Nanobody designs against a MazG domain protein

The target was a MazG nucleotide pyrophosphohydrolase domain protein from Clostridiaceae. The site was a mostly helical surface mixing charged, polar and hydrophobic side chains, and the binder was a 116-residue nanobody. All structures and binding outcomes here were computed, not measured.

Target sequence: MSIEDYVNLKIKEMVNDAHRNAIDHGFWEEEQNIITKMCVKEFENEEIKAVKRAFMCQRLMLIVSEVSEAVNALRKDDKENYAEELADIILRTSDTSLGDTVDIEKEIKKKMKKNRSRPYKHGKVF

Starting nanobody: EVQLVESGGGLVQPGRSLTLSCAASGFKVIYFLVGWYRQAPGKQRELVAAIYGNKTESADSVKGRFTISRDNAKNSIYLQMNSLRPEDTALYYCAARDRASLDRYWGQGTQVTVSS

In silico complex, binder last:
Amino acid sequence: MSIEDYVNLKIKEMVNDAHRNAIDHGFWEEEQNIITKMCVKEFENEEIKAVKRAFMCQRLMLIVSEVSEAVNALRKDDKENYAEELADIILRTSDTSLGDTVDIEKEIKKKMKKNRSRPYKHGKVF
Amino acid sequence: EVQLVESGGGLVQPGRSLTLSCAASGFKVIYFLVGWYRQAPGKQRELVAAIYGNKTESADSVKGRFTISRDNAKNSIYLQMNSLRPEDTALYYCAARDRASLDRYWGQGTQVTVSS
């Protein structure tokens, strides 16, 4: 097993664990119940898709809230809480990606490969 | 290939019971929203009962009389219809829906006729 294969396995394990934990603690329950009721009530596919997108936007904003908490930790010089908020960002992103059927391990690998060949500072000042 | 095959329809007297079966292939019934719809002559197709996970939903007109169940090992769903009435006469369809893609799948339907 290559080093790359081992790293991908560990990322996949973290992502699965984060999503499982979120499901087990009910963080996906409201969305699932609402989507199921819309299906049962014969809402149009585009209406259901719009609601799914709204829930995903909500989850994205929860990631932004963890970023805000990380900034708050810096403002207080709270290094321990800052580290915790960085971990929360990663865990929420992992959960969200799997819940939206995104293969985040594949996307990370693809992006890292692309980044190895990019110009200094993306060809920009910063 | 997704397939749904209904069975168990027929002619039955009012007040009697009937069990509909639906054998599914090409997907696992536990992961889909699955259920039964019916369409009477001159009426729109309506949901009769649905099951997802450990939850069920039933139309008000059949509550207390019809029970949906699922057998994950046989990959099948069932509709137990008790206390049948003439107004339950309809073509009954097994249906499945993938909530991720929103794709729908229908069986061919099985006729239930309730009359003296």

Residues were numbered sequentially along each chain, not by an antibody scheme. Each design changed the best binder so far, called the reference, which was initially the starting nanobody.

Design 1 was Leu33→Trp/Leu102→Arg. Leu33, in CDR1, had rested on target Cys39 and Val40, and Leu102, in CDR3, on target Asn45, Ile48 and Lys49. The variant was predicted to perform worse than the reference. It had no reliable pose, though arginine near target Lys49 may have met charge repulsion.

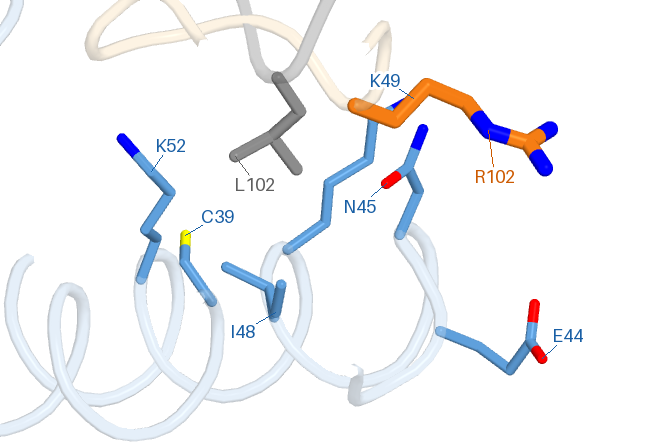
Leu102→Arg on the reference pose near target Asn45, Ile48 and Lys49, with the old side chain gray, the new one orange and target residues blue. The close-ups each come from a single predicted structure, whose polar contacts are dashed; some don't hold up in repeat predictions, and the text doesn't count them.

Design 2, Leu33→Tyr/Leu102→Thr, put a larger ring beside target Val40 and a small polar group beside target Ile48. Carrying these, the binder was expected to attach less firmly. Its placement was uncertain; either change could have disturbed the packing that leucine provided.

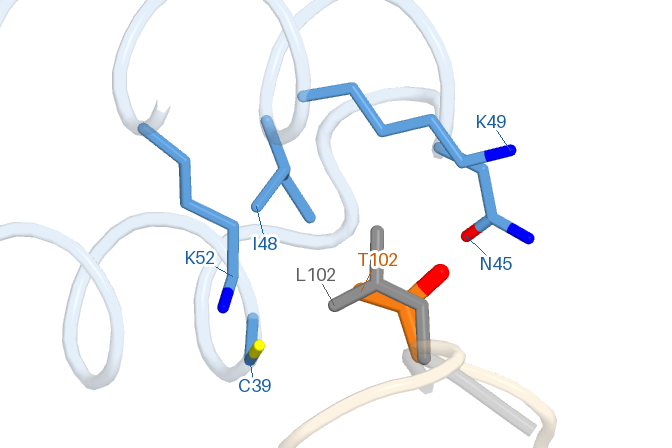
Leu102→Thr on the reference pose, beside target Asn45, Ile48 and Lys49.

Design 3 made Ala100→Leu/Arg104→Thr in CDR3. Ala100 had grazed target Lys52, and Arg104 had formed a salt bridge with target Glu42. Predicted binding after these changes was reduced. No dependable pose emerged, but threonine lacked the charge needed for that bridge.

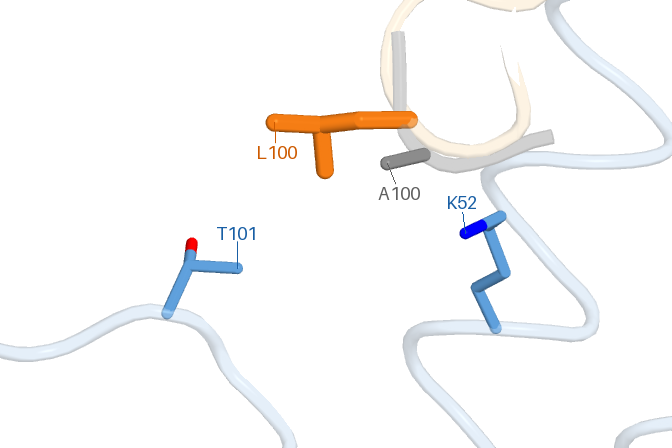
Ala100→Leu on the reference pose, with target Lys52 and Thr101.

Design 4 was Arg97→Trp/Arg99→Ser/Arg104→Tyr, all in CDR3. Besides Arg104's bridge, Arg97 had touched target Cys39 and hydrogen-bonded to target Asn45. Arg99 had touched target Gln32 and hydrogen-bonded to target Thr36 and, through its backbone, target Lys52. Of the two, reference and variant, the better predicted binder was the reference. The variant could not be placed reliably, perhaps because it gave up so many polar interactions together.

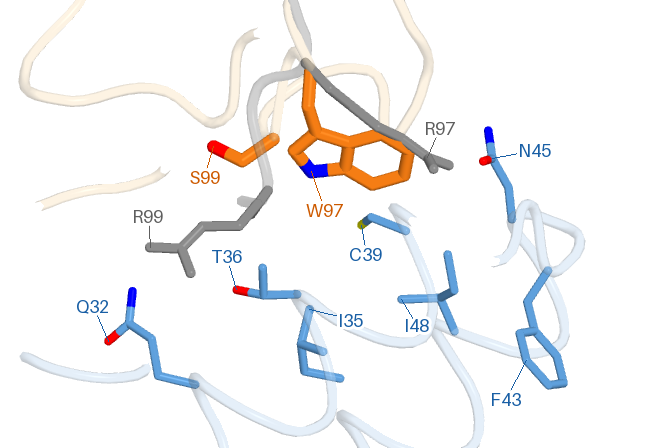
Arg97→Trp/Arg99→Ser on the reference pose, near target Gln32, Thr36, Cys39 and Asn45.

Design 5, Tyr52→Asp/Arg99→Tyr, changed two neighbours of target Gln32; Tyr52, in CDR2, had both packed against it and hydrogen-bonded to it. The prediction was a poorer binder than the reference. No clear pose supported an explanation, although a short carboxylate seemed an unlikely substitute for a ring's surface.

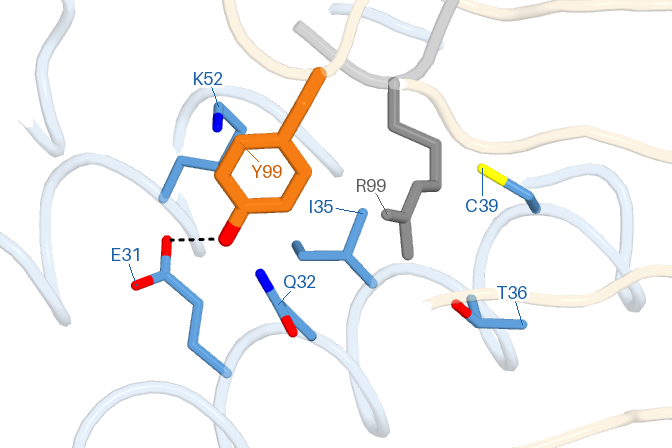
Arg99→Tyr with target Gln32, Ile35, Thr36 and Lys52.

Design 6, Tyr52→Val/Arg97→Ser, shortened the side chains that had hydrogen-bonded to target Gln32 and Asn45. In the model, it performed worse than the reference. Its contacts were unresolved, but both bonds were plausibly lost.

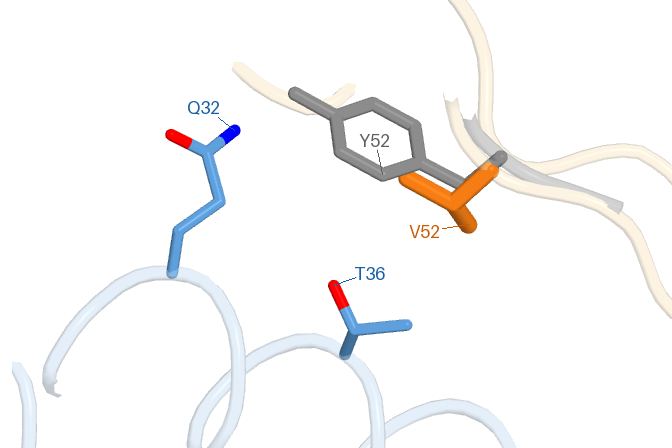
Tyr52→Val on the reference pose, beside target Gln32 and Thr36.

Design 7, Leu33→Asn/Lys55→His, replaced the leucine on target Cys39 and Val40 and a CDR2 lysine that had hydrogen-bonded to target Asn33. With these changes, the binder was expected to hold less firmly. The pose was unsettled; a polar amide may have suited the hydrophobic patch poorly.

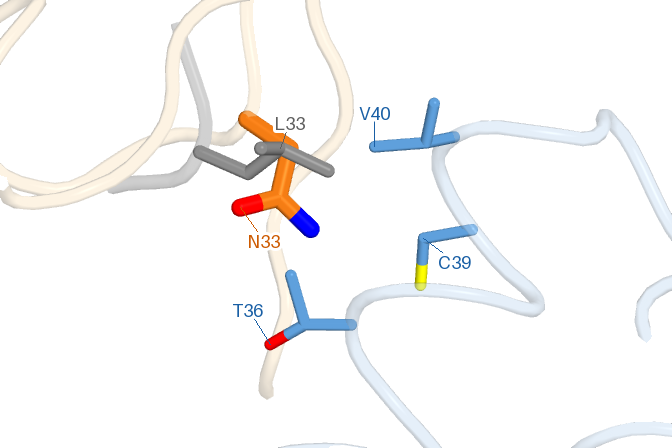
Leu33→Asn with target Thr36, Cys39 and Val40.

Design 8, Leu33→Asn/Arg97→Leu/Arg99→His, changed that leucine again, along with the arginines bonded to target Asn45 and Thr36. Computed binding was reduced. Without a trustworthy pose, the contacts offered no explanation.

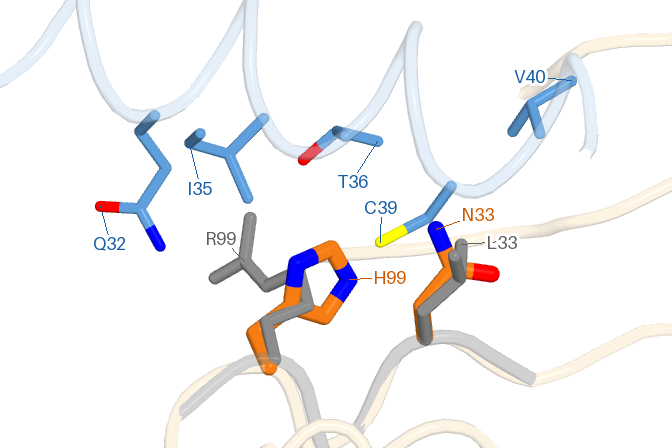
Leu33→Asn/Arg99→His on the reference pose, near target Gln32, Thr36, Cys39 and Val40.

Design 9, Tyr52→Trp/Lys55→Ser, changed the CDR2 partners of target Gln32 and Asn33. Between reference and variant, the better predicted binder was the variant, which became the reference. Trp52 lay against target Gln32 and Ile35. Ser55 touched target Gln32 and Asn33, hydrogen-bonding to both the backbone and side chain of the latter. The pose shifted, bringing binder Ile30 onto target Arg20 and binder Tyr31 onto target His19 and Ile23, while binder Tyr37 and Arg104 left target Glu42. The broader ring and short hydroxyl may together have allowed a closer fit that outweighed the lost salt bridge.

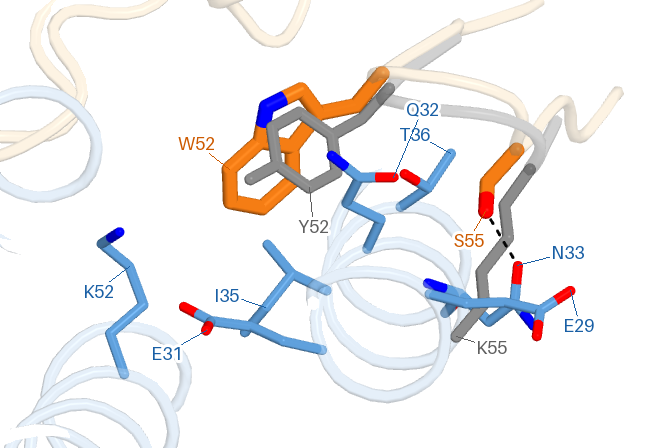
Tyr52→Trp/Lys55→Ser near target Gln32, Asn33 and Ile35, with the earlier binder overlaid on the new pose.

Design 10 was Gly53→Gln/Glu57→Ser/Arg99→Phe. In CDR2, Gly53 had brushed target Ile23 and Gln32, and Glu57 had leaned on target Lys37 and Val40. Arg99 by then lay against target Gly99 and Thr101, with hydrogen bonds to target Lys52, Leu98 and Thr101. The variant was predicted to be a far poorer binder than the reference. It lacked a credible pose, leaving the cause open.

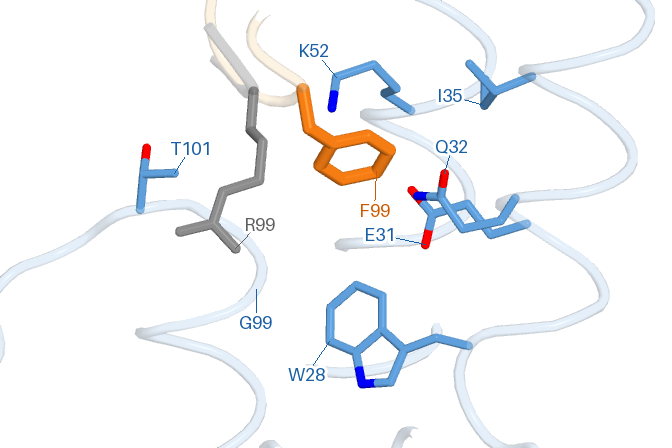
Arg99→Phe with target Ile35, Lys52, Gly99 and Thr101.

Design 11, Gly53→Gln/Arg99→Phe, changed the same residues near target Ile23 and Thr101 but kept binder Glu57. It too performed far worse in prediction, again without a reliable pose. The large loss therefore did not require Glu57→Ser. One possibility was that glutamine needed room that glycine did not.

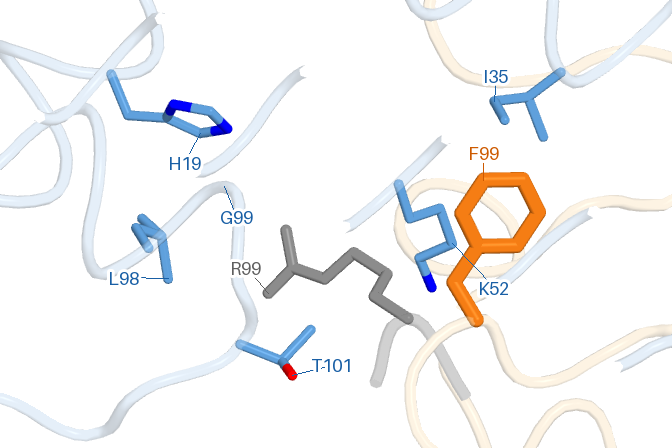
Arg99→Phe with target His19, Lys52, Leu98 and Thr101.

Design 12, Ile30→Arg/Arg99→Leu, changed the CDR1 residue on target Arg20 and the arginine reaching target Leu98 and Thr101. Carrying both, the binder was expected to attach less firmly. Arg30 found no lasting contact, while Leu99 touched target Cys39 and kept its backbone bond to target Lys52. The pose moved, restoring binder Arg104's bridge but taking binder Tyr31 off target His19, Ile23 and Leu98. Placing arginine beside target Arg20 may have helped push CDR1 away.

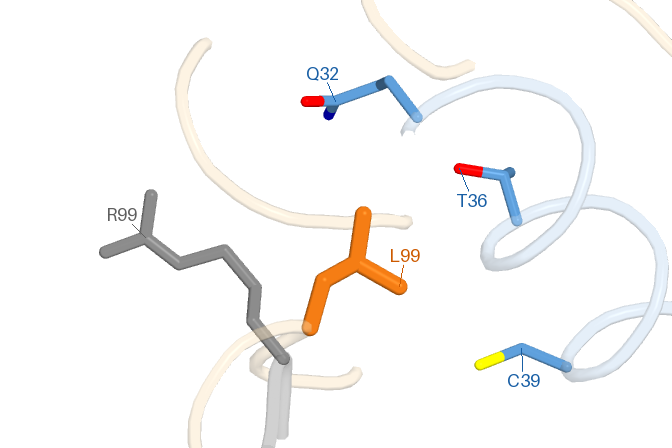
Arg99→Leu near target Gln32, Thr36 and Cys39, with the earlier binder overlaid on the new pose.

Design 13 was Tyr31→Ile/Gly53→His. Tyr31 had covered target His19, Ile23 and Leu98 and hydrogen-bonded to the backbone of target Asn16; Gly53 had made only glancing contact. Predicted binding afterwards was reduced. Neither new residue engaged the target steadily, and the shifted pose separated binder Ile30 from target Arg20 and binder Trp52 from target Ile35. Losing tyrosine's ring and hydroxyl may have removed an anchor, though histidine could also have contributed.

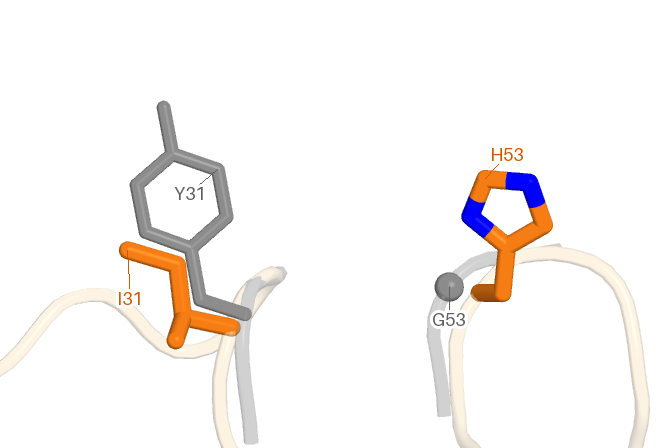
Tyr31→Ile/Gly53→His, with the earlier binder overlaid on the new pose and no target residue near enough to draw.

Design 14, Gly53→Lys/Glu57→Thr, changed the glycine near target Ile23 and the glutamate on target Lys37 and Val40. Of the two binders, the prediction favored the reference. Lys53 only skimmed target Gln32, and Thr57 retained just target Val40. Binder Tyr37 regained its bond to target Glu42 as the pose moved, but binder Ile30 and Tyr31 lost their packing on target Arg20, His19 and Ile23, apparently a poor exchange.

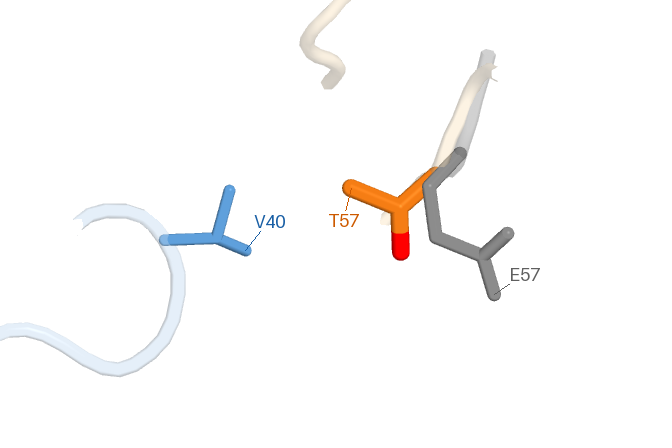
Glu57→Thr beside target Val40, with the earlier binder overlaid on the new pose.

Design 15, Ala59→Tyr/Arg99→Thr, changed a CDR2 alanine at the edge of target Val40 and the arginine on target Thr101. It was modelled as a poorer binder than the reference. Tyr59 still hardly met target Val40, while Thr99 hydrogen-bonded to target Gln32 and kept its backbone bond to target Lys52. The same CDR1 contacts were lost in another shift, perhaps because threonine could not replace arginine's reach.

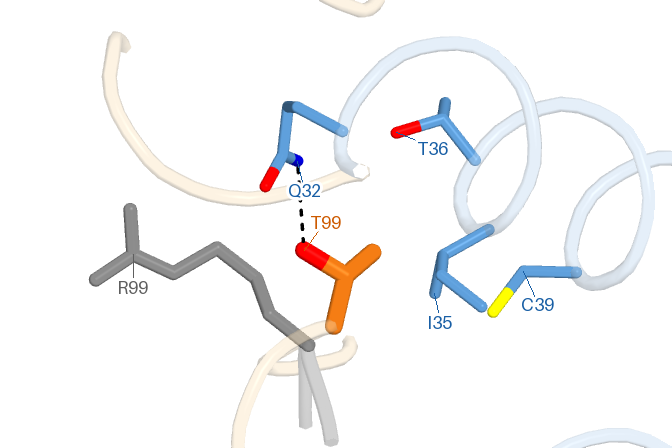
Arg99→Thr near target Gln32, Ile35 and Thr36, with the earlier binder overlaid on the new pose.

Design 16 was Phe32→Tyr/Gly53→Gln/Glu57→Ser. Phe32, in CDR1, had no steady partner, while the other two had sat near target Ile23 and Val40, respectively. The variant was predicted to perform far worse than the reference, and its pose was indeterminate. All three large losses shared Gly53→Gln, which cast suspicion on that change, although it was never tested alone.

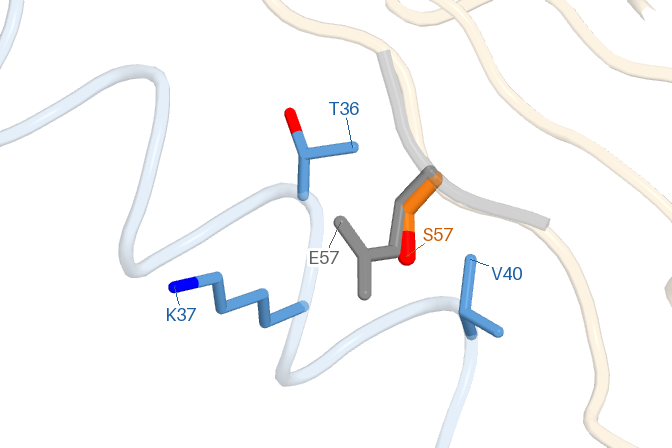
Glu57→Ser with target Thr36, Lys37 and Val40.

Design 17, Trp52→Leu/Glu57→Ser, shrank the residue on target Gln32 and Ile35 and the one on target Lys37 and Val40. With this pair, the binder was expected to attach more firmly, and it became the reference. Both positions kept those partners, and Ser57 added packing and a hydrogen bond with target Thr36. Binder Tyr31 and Arg99 gained hydrogen bonds to target Asn16 and His19, respectively, though Arg99 lost its bond to target Thr101. Serine may have fitted the helix more closely while leucine preserved the packing.

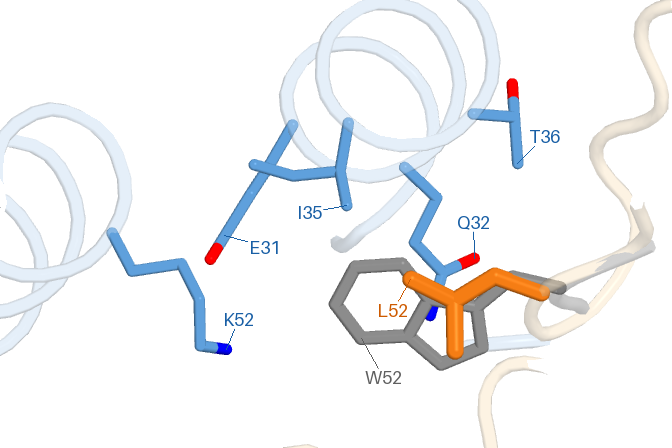
Trp52→Leu with target Glu31, Gln32, Ile35 and Thr36.

Design 18 was Leu52→Trp/Arg99→Phe/Leu102→Phe. Leu52 had touched target Gln32 and Ile35; Arg99 had engaged target His19, Lys52, Leu98 and Gly99; and Leu102 had rested on target Asn45, Ile48 and Lys49. Predicted binding after these changes was improved, and all three were kept. Trp52 added target Glu31 to that position's partners. Phe99 packed against target Ile35, Lys52 and Asp100, its backbone bonding to target Thr101, and Phe102 lay on target Lys49, Lys52 and Met56. Binder Phe32 and Asp98 also gained contact with target Thr101. Together the rings probably covered more nonpolar surface, including the lysines' hydrocarbon stems. Phe99 was evidently acceptable in this setting, where Gly53 was intact.

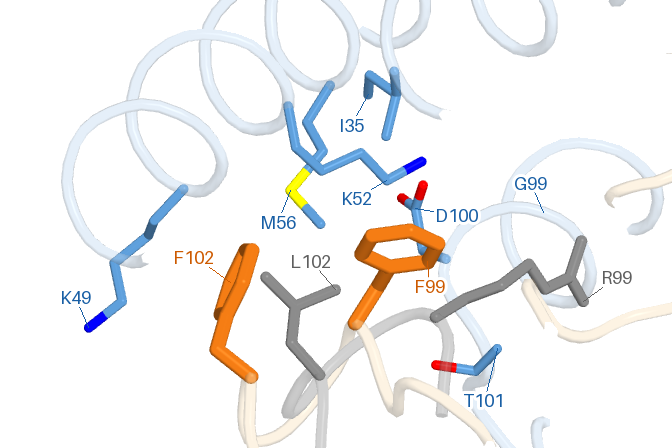
Arg99→Phe/Leu102→Phe with target Ile35, Lys49, Lys52, Met56 and Thr101.

Design 18 was the best overall, with a confidently modelled interface and far better predicted binding than the start. It carried Tyr52→Trp/Lys55→Ser/Glu57→Ser/Arg99→Phe/Leu102→Phe.

Final sequence: EVQLVESGGGLVQPGRSLTLSCAASGFKVIYFLVGWYRQAPGKQRELVAAIWGNSTSSADSVKGRFTISRDNAKNSIYLQMNSLRPEDTALYYCAARDFASFDRYWGQGTQVTVSS

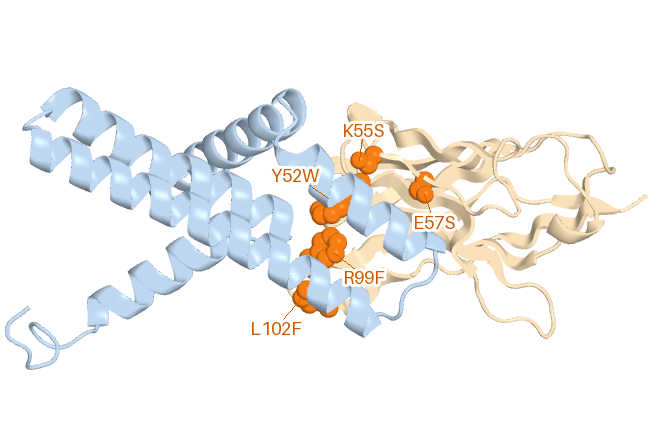
The final complex, with the target pale blue, the binder pale orange and side chains that differ from the start as orange spheres.

The predictions favored a binder that engaged this target with all three loops. In CDR1, that meant Ile30 on target Arg20, Tyr31 on target Asn16, His19 and Leu98, and aliphatic Leu33 on target Ile35, Thr36 and Cys39. In CDR2, it meant tryptophan or leucine at 52 against target Gln32 and Ile35, with small polar serines at 55 and 57 beside target Asn33 and Thr36. In CDR3, it meant Arg97 hydrogen-bonded to target Asn45 and aromatic rings at 99 and 102 around target Lys52.

The predictions disfavored designs that enlarged binder Gly53, replaced binder Leu33 or Arg97, or pulled CDR1 off the target, whereas the salt bridge to target Glu42 was dispensable. Because every design combined changes, these preferences applied most securely to the combinations tried.